Nanobody substitutions against a Pseudomonadota nucleotidyltransferase domain-containing protein

The site on this nucleotidyltransferase domain-containing protein from Pseudomonadota poses a problem of mixed chemistry. Its helices and loops expose hydrocarbon side chains beside glutamates and small polar groups, so a binder has to cover greasy surface without stranding a charge or a hydrogen-bonding group. Nothing here has been tested at the bench: all structures and effects on binding are computed.

Target sequence: MSIKTDSPAISAENEAFVESLRILCTAQIKHLRLAILFGSCGKGTARPDSDIDLAVLAKKPLSLEERESLIDEIAVLTGRPVDLVDLFDVGEPLLNQILSTGRRVAGENTEFAKLMMRNVVANADFVPLQQRLLKKRRDRWIRS

Starting nanobody sequence: EVQLVESGGGLVQAGGSLRLSCVASGIPIGLRPNAWYRQPPGNERDWVATIVRDKASYADSVKGRFTVSRDNAKNTLYLQMNSLEPEDTATYYCWDLQADIWGQGTLVTVSS

A model of the two together, with the target as the first chain:
């Protein structure tokens, strides 16, 4: 992926940053299924002091050790605070924020699609918004 | 002050090899995320490789031909480039994520 020299280093558009996160998530989380960078970093609007917002899904809820280890590793890597979300039992409105602003960092497309479908079913009253969200995420997903 | 200085570029025949170096000063390169990017003539910088701790990741176009490594005692990041092709012609830059700094670049020209 191409990068302009004035682009933020810590953003979803910096392939080196995204690959660094993938390496760390895969190393620190047993049976990782999905990792999503979201929030300002996920949508490319991060300030230099923005938190790293990361959501992960594994086969089981993250252990305390896994959570602490991943947070510490990313904080050392980036020099920024880390907000880590376990997708295993995340609810709204946080799940919608993750899906609407997030970039997949690790895991297969099918895992991301399953999460998007879970969100659609859980939020029937928000069907028009969810349909637009799914289209937006599908387009980003295909191009990633 | 933090600086990165690339070297090792030059003219090489297709199929040949080069090893690029990136010497860091002002920071210990350590386990920090570092990367190689390249800028072909008239184009934007393209990602080549990333190393975090002892693990590396590569762009599809260079997998199996390029190897990134580092030597913490020398505070140096390396890019070993084998089986070079004319499409690898570019200015190569090293980058440190945490300091968000680039080197000045080193030119690699691969002749057919």
């Amino acid at each position: 992926m191409s990068i302009k020299t004035d682009s933020p280093a810590i953003s979803a558009e910096n392939e080196a940053f995204v690959e660094s996160l993938r390496i760390l998530c895969t190393a620190q989380i047993k049976h990782l299924r999905l990792a999503i960078l979201f929030g300002s970093c996920g949508k490319g609007t991060a300030r230099p002091d923005s938190d790293i917002d990361l959501a992960v899904l594994a086969k089981k809820p993250l252990s305390l050790e896994e959570r602490e280890s991943l947070i510490d590793e990313i904080a050392v890597l980036t020099g920024r605070p880390v907000d880590l979300v376990d997708l295993f039992d995340v609810g709204e409105p946080l799940l919608n924020q993750i899906l609407s602003t997030g970039r997949r960092v690790a895991g297969e497309n099918t895992e991301f699609a399953k999460l998007m479908m879970r969100n659609v079913v859980a939020n029937a009253d928000f069907v028009p918004l969810q349909q637009r969200l799914l289209k937006k995420r599908r387009d980003r997903w295909i191009r990633s | 002050e933090v600086q990165l200085v690339e070297s090792g570029g030059g003219l090489v025949q297709a199929g040949g090899s080069l090893r690029l170096s990136c010497v860091a000063s002002g920071i210990p390169i350590g386990l920090r995320p570092n990367a190689w990017y390249r800028q072909p003539p008239g184009n934007e910088r393209d990602w080549v490789a990333t190393i975090v701790r002892d693990k590396a990741s590569y762009a599809d176009s260079v997998k199996g031909r390029f190897t990134v490594s580092r030597d913490n005692a020398k505070n140096t990041l390396y890019l070993q480039m084998n089986s070079l092709e004319p499409e690898d012609t570019a200015t190569y830059y090293c980058w440190d994520l945490q300091a968000d700094i680039w080197g000045q670049g080193t030119l690699v020209t691969v002749s057919s």

Numbering runs sequentially along each chain and follows no antibody scheme. Each mutant is built from the best design so far, called the working design, and compared with it. All substitutions are in the binder.

The first mutant is Thr50→Tyr in CDR2, where threonine only grazes the target's Ala16, Glu19 and Ser20. The predicted binding outcome, set against the working design, is a large loss. No reliable binding arrangement emerges, probably because the space against the helix is too tight for an aromatic ring. Thr50 stays.

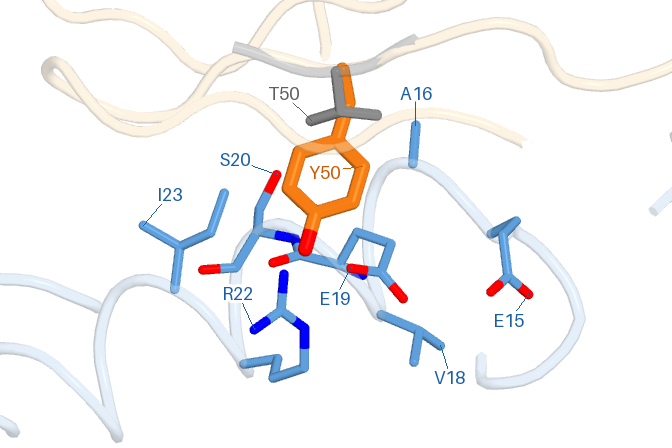
Thr50→Tyr overlaid on the earlier pose near target Ala16, Glu19 and Ser20, with the old side chain gray, the new one orange and the target's residues blue. Only one of the repeated predictions is pictured each time, with dashes for its possible hydrogen bonds; some don't hold up in repeat predictions, and the text doesn't count them.

Gln98→Ile changes a CDR3 residue that rests against target Leu77. With isoleucine in place, the binder is predicted to underperform the working design. The new side chain only brushes target Val76 and Leu77, suggesting that a short, branched residue reaches this helix end poorly. Gln98 is retained.

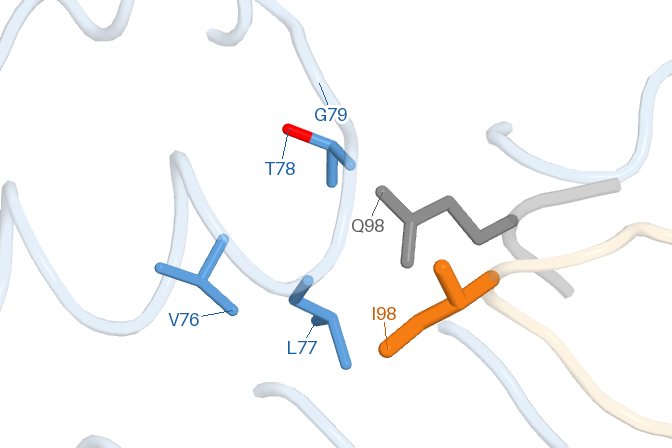
Gln98→Ile beside target Val76, Leu77, Thr78 and Gly79.

Ala35→Leu and Ser57→Asp come together. Ala35 in CDR1 lightly touches target Ala16, while Ser57 in CDR2 hydrogen-bonds to target Glu19 and Arg22. The thing to know about this pair is that it greatly weakens the predicted interaction. The complex cannot be modelled with confidence. Leucine may crowd the helix and aspartate may repel Glu19, but the effects cannot be separated, and neither substitution is kept.

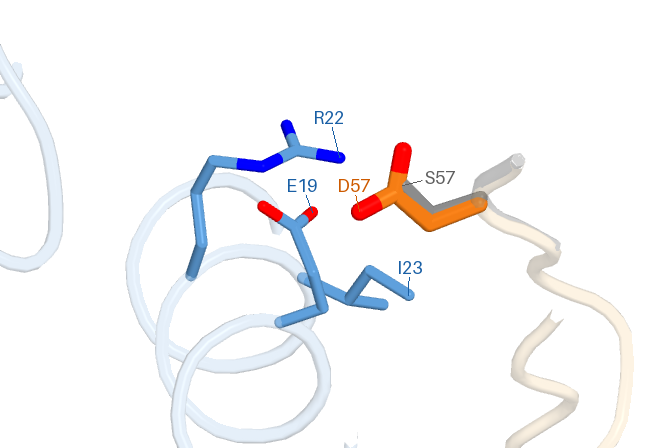
Ser57→Asp overlaid on the earlier pose near target Glu19, Arg22 and Ile23.

Thr50→Val is paired with Trp95→Met. The threonine skims the target helix, and the CDR3 tryptophan lies against target Ala9, Asn14 and Ala16. The computed outcome is a large loss, with no dependable placement of the binder. Losing the broad indole surface is a plausible cause, though so is losing the threonine hydroxyl. Both original residues stay.

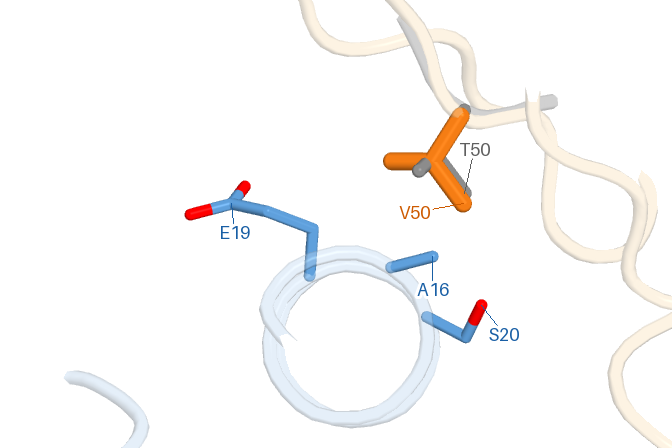
Thr50→Val overlaid on the earlier pose near target Ala16, Glu19 and Ser20.

Val52→Ser alters a CDR2 residue nestled among target Ser20, Ile23, Leu24 and Leu77. With serine there, the binder falls far short of the working design in predicted binding. Its position on the target becomes uncertain, probably because a small polar side chain leaves this largely hydrophobic patch poorly covered. Val52 is retained.

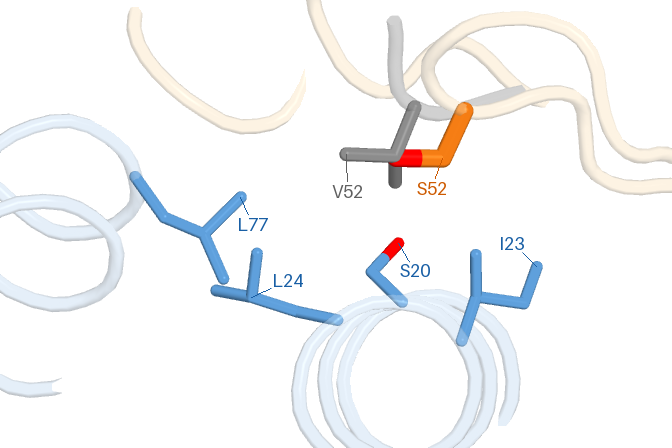
Val52→Ser near target Ser20, Ile23, Leu24 and Leu77.

The next mutant combines Pro33→Ile in CDR1 with Ser57→Leu. The proline contacts target Leu77, and the serine bonds to target Glu19 and Arg22. Together the substitutions sharply weaken the modelled interaction and leave no trustworthy complex. Leucine brings nonpolar bulk up against charged residues, which may be the difficulty, but this mutant alone cannot assign the cause. The pair is dropped.

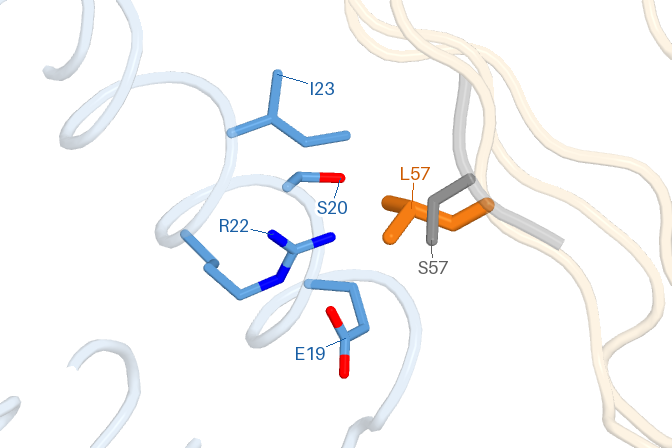
Ser57→Leu near target Glu19, Ser20, Arg22 and Ile23.

Val52→Met and Gln98→Phe replace the valine on the target's Ile23 and Leu24 patch and the glutamine beside target Leu77. The predicted outcome is a large loss, and the binder finds no convincing position. Either the long methionine or the rigid ring could fit badly, so added hydrophobic bulk is evidently not enough. Neither is carried forward.

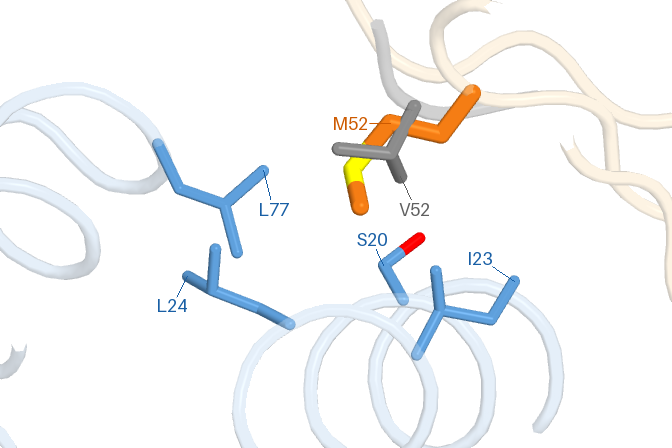
Val52→Met near target Ser20, Ile23, Leu24 and Leu77.

Pro33→Asn puts an amide where the proline ring meets target Leu77. With it, the binder roughly matches the working design in predicted binding. Asparagine keeps the Leu77 contact and adds a hydrogen bond to target Ser20, which may only repay the cost of taking the amide out of water. Pro33 stays.

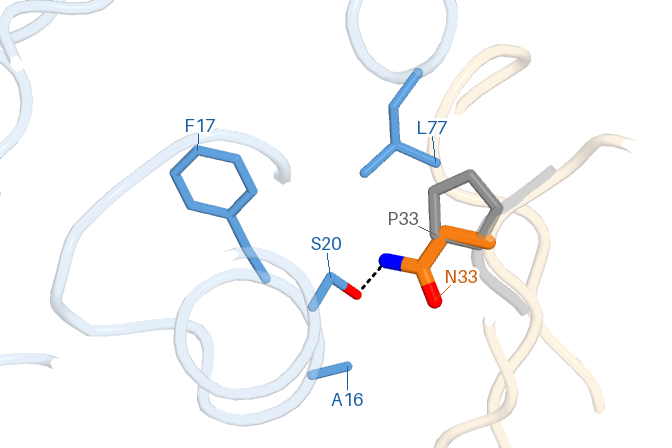
Pro33→Asn near target Ala16, Phe17, Ser20 and Leu77.

Pro33→Ile is now made alone, again replacing the proline against target Leu77. It strengthens the predicted interaction. Isoleucine touches both Ser20 and Leu77 of the target, probably filling the space between their helices more fully. This mutant becomes the working design. It also points to Ser57→Leu as the damaging member of the earlier pair.

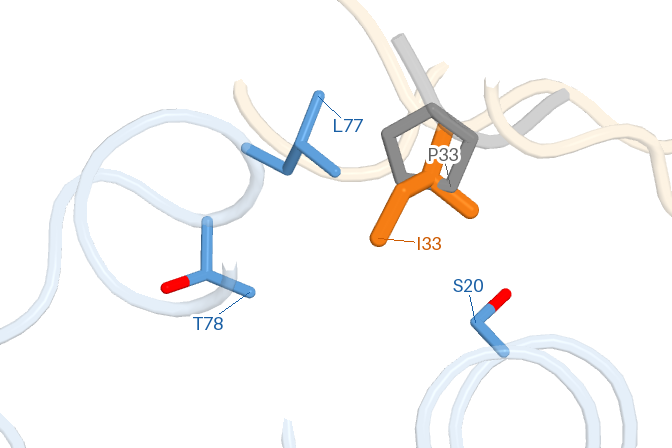
Pro33→Ile near target Ser20, Leu77 and Thr78.

Ile33→Asn is combined with Val52→Leu. In the working design, Ile33 meets target Ser20 and Leu77, and Val52 meets target Ser20, Ile23 and Leu24. The predicted outcome is a wash. Asn33 hydrogen-bonds to Ser20 and the backbone of target Ala16, while Leu52 preserves the valine's contacts. Binder Leu97 trades target Ile10 and Thr78 for Ala9 and Leu77. Leucine thus seems acceptable at 52, at least alongside Asn33, but the working design is unchanged.

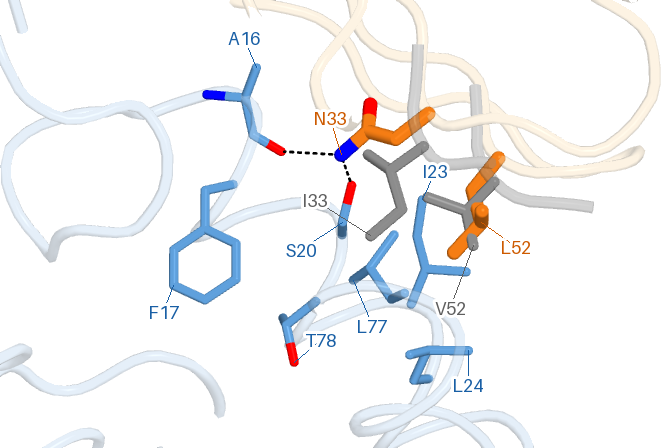
Val52→Leu and Ile33→Asn near target Ala16, Ser20, Ile23, Leu24 and Leu77.

Arg53→Leu and Gln98→Lys come next. Arg53 in CDR2 forms a salt bridge with target Glu73, and Gln98 now hydrogen-bonds to the backbone of target Val76. With both substitutions, the binder is predicted to outperform the working design. Leu53 settles against target Leu24, and Lys98 lies along target Thr78 and Gly79. Elsewhere, binder Tyr37, Asp46 and Leu97 lose contact with target Ile3, Ser2 and Ile10, respectively. The new packing may be worth more than the exposed polar bonds it replaces, though neither substitution can be credited alone. Both enter the working design.

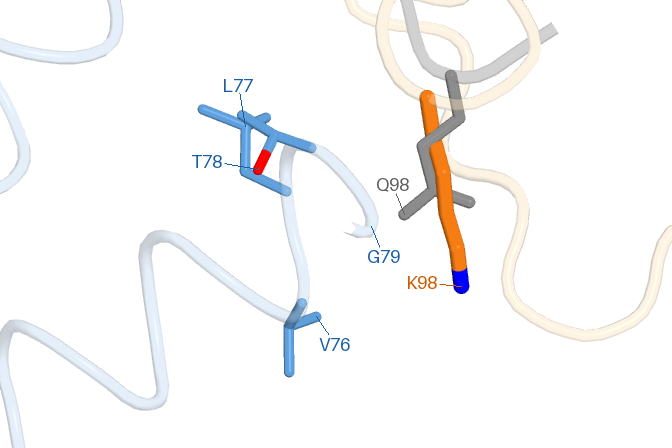
Gln98→Lys beside target Val76, Leu77, Thr78 and Gly79.

Ala35→Leu returns, this time with Leu53→Asn. The alanine is just within reach of target Ala16, and Leu53 leans on target Leu24. The pair is predicted to weaken the interaction greatly, and no credible complex results. Asparagine gives up a hydrophobic contact, but Leu35 has now appeared in separate large losses, which makes crowding there a suspect without proving it. Both are discarded.

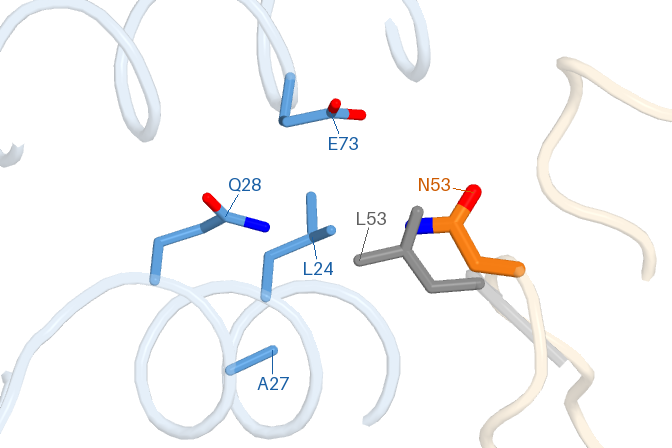
Leu53→Asn overlaid on the earlier pose near target Leu24, Ala27, Gln28 and Glu73.

Thr50→Asn replaces a threonine that now sits against target Ser20. The computed binding outcome is a loss. Asparagine contacts target Ala16 and hydrogen-bonds to Ser20, so the contacts alone do not explain the result. The position may prefer threonine's compact shape and hydroxyl, and Thr50 stays.

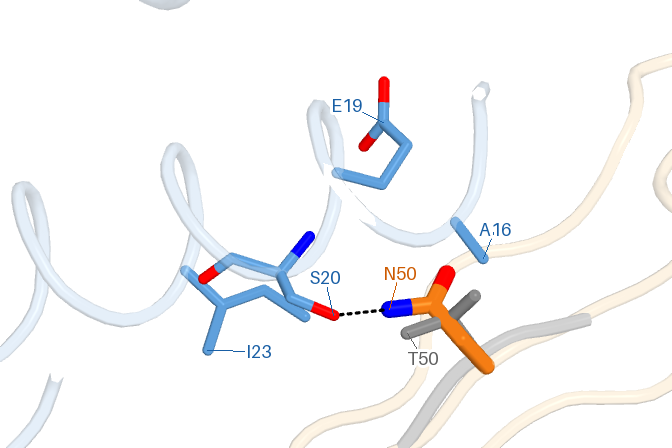
Thr50→Asn near target Ala16, Glu19, Ser20 and Ile23.

Ala56→Thr changes a CDR2 residue with only a glancing contact to target Ile23. With threonine in place, the binder is predicted to match the working design. The contact remains marginal, so the extra atoms probably lie outside the interface. Ala56 is retained.

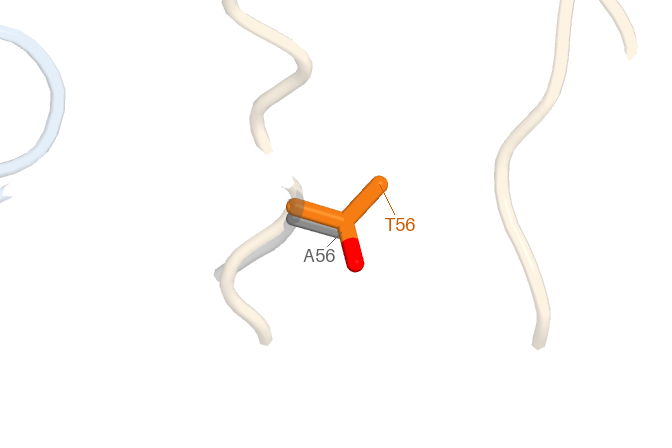
Ala56→Thr, with no target residue close enough to be drawn.

Ser57→Ala removes a hydroxyl that hydrogen-bonds to target Glu19. This leaves the predicted interaction essentially alone. Alanine still touches Glu19, and binder Trp102 gains a contact with target Ile3. Taken with the leucine and aspartate mutants, this suggests that small size matters more here than the hydrogen bond. Ser57 stays.

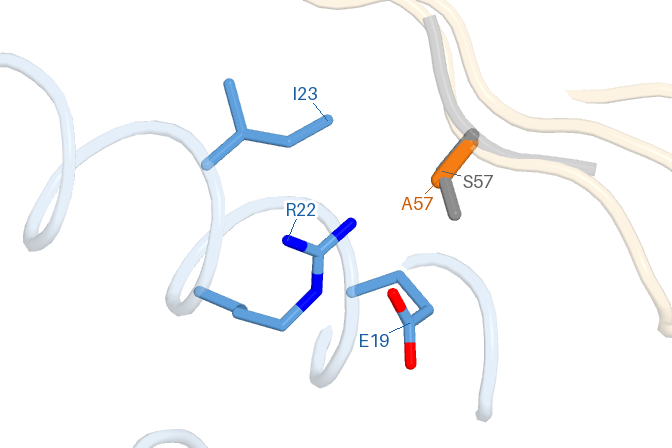
Ser57→Ala near target Glu19, Arg22 and Ile23.

Lys55→Gly strips away a CDR2 side chain that lies across target Ile23. The predicted outcome is a wash. Glycine hardly reaches Ile23, and binder Lys98 loses target Gly79. Meanwhile binder Leu53 gains target Glu73, Leu97 regains target Ile10, and the Trp102 backbone hydrogen-bonds to target Ser2. These shifts may offset one another, or the lysine may contribute little. Lys55 is kept.

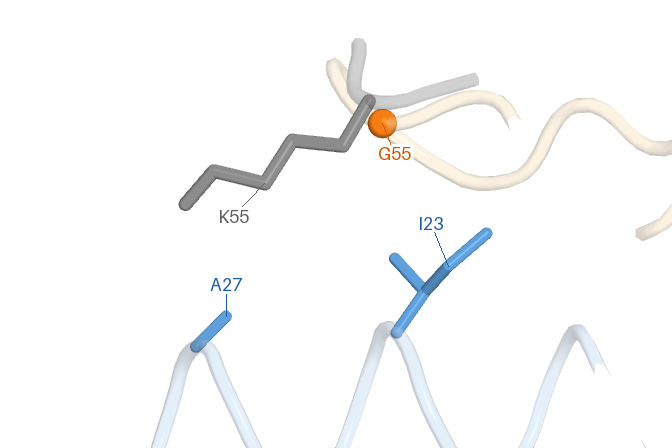
Lys55→Gly near target Ile23 and Ala27.

The best design overall carries Pro33→Ile, Arg53→Leu and Gln98→Lys. Its predicted binding is far better than that of the starting nanobody, and its interface is modelled with confidence.

Final nanobody sequence: EVQLVESGGGLVQAGGSLRLSCVASGIPIGLRINAWYRQPPGNERDWVATIVLDKASYADSVKGRFTVSRDNAKNTLYLQMNSLEPEDTATYYCWDLKADIWGQGTLVTVSS

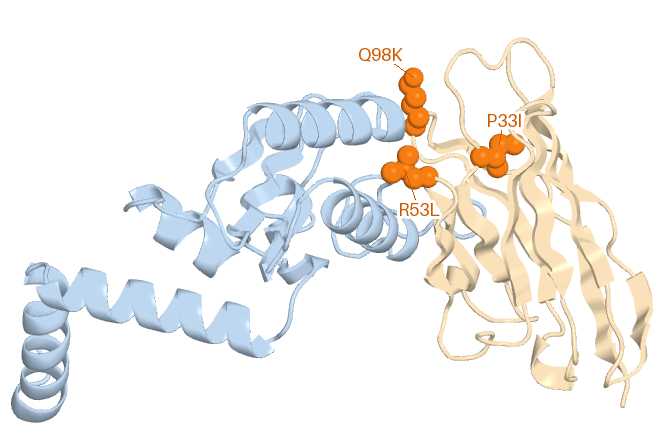
The whole final complex, with the target pale blue, the binder pale orange and the side chains that differ from the start shown as orange spheres.

Against this target, the predictions favor compact aliphatic side chains facing the region of target Ser20, Leu24 and Leu77. Binder position 52 suits valine and tolerates leucine alongside Asn33. Isoleucine improves on proline at 33, although it is not among the main contacts in the final model. Leu53 against target Leu24 and Lys98 along target Thr78 and Gly79 are favored as a pair, with no need for the salt bridge to target Glu73.

The rest of the modelled interface leans on binder Tyr37, Trp47 and Trp95, whose rings surround target Ala16, with Tyr37 hydrogen-bonding to target Asn14 and the Ala16 backbone. Binder Leu97 covers target Phe17, Leu77 and Thr78. None of these was varied alone, so their importance is inferred mainly from contacts. Close to the target's Ala16 to Ser20 stretch, the predictions favor small residues: threonine at binder position 50, serine or alanine at 57 and, less certainly, alanine at 35. Binder positions 55 and 56 appear more forgiving.

The predictions argue against tyrosine or asparagine at binder position 50, serine at 52, leucine at 57 and isoleucine at 98. Leu35, Val50, Met52, Asn53, Asp57, Met95 and Phe98 in the binder deserve caution, but each appears only in paired substitutions. Added hydrogen bonds bring no predicted gain in these mutants, so close fit and well-placed hydrophobic contact look like the better guide.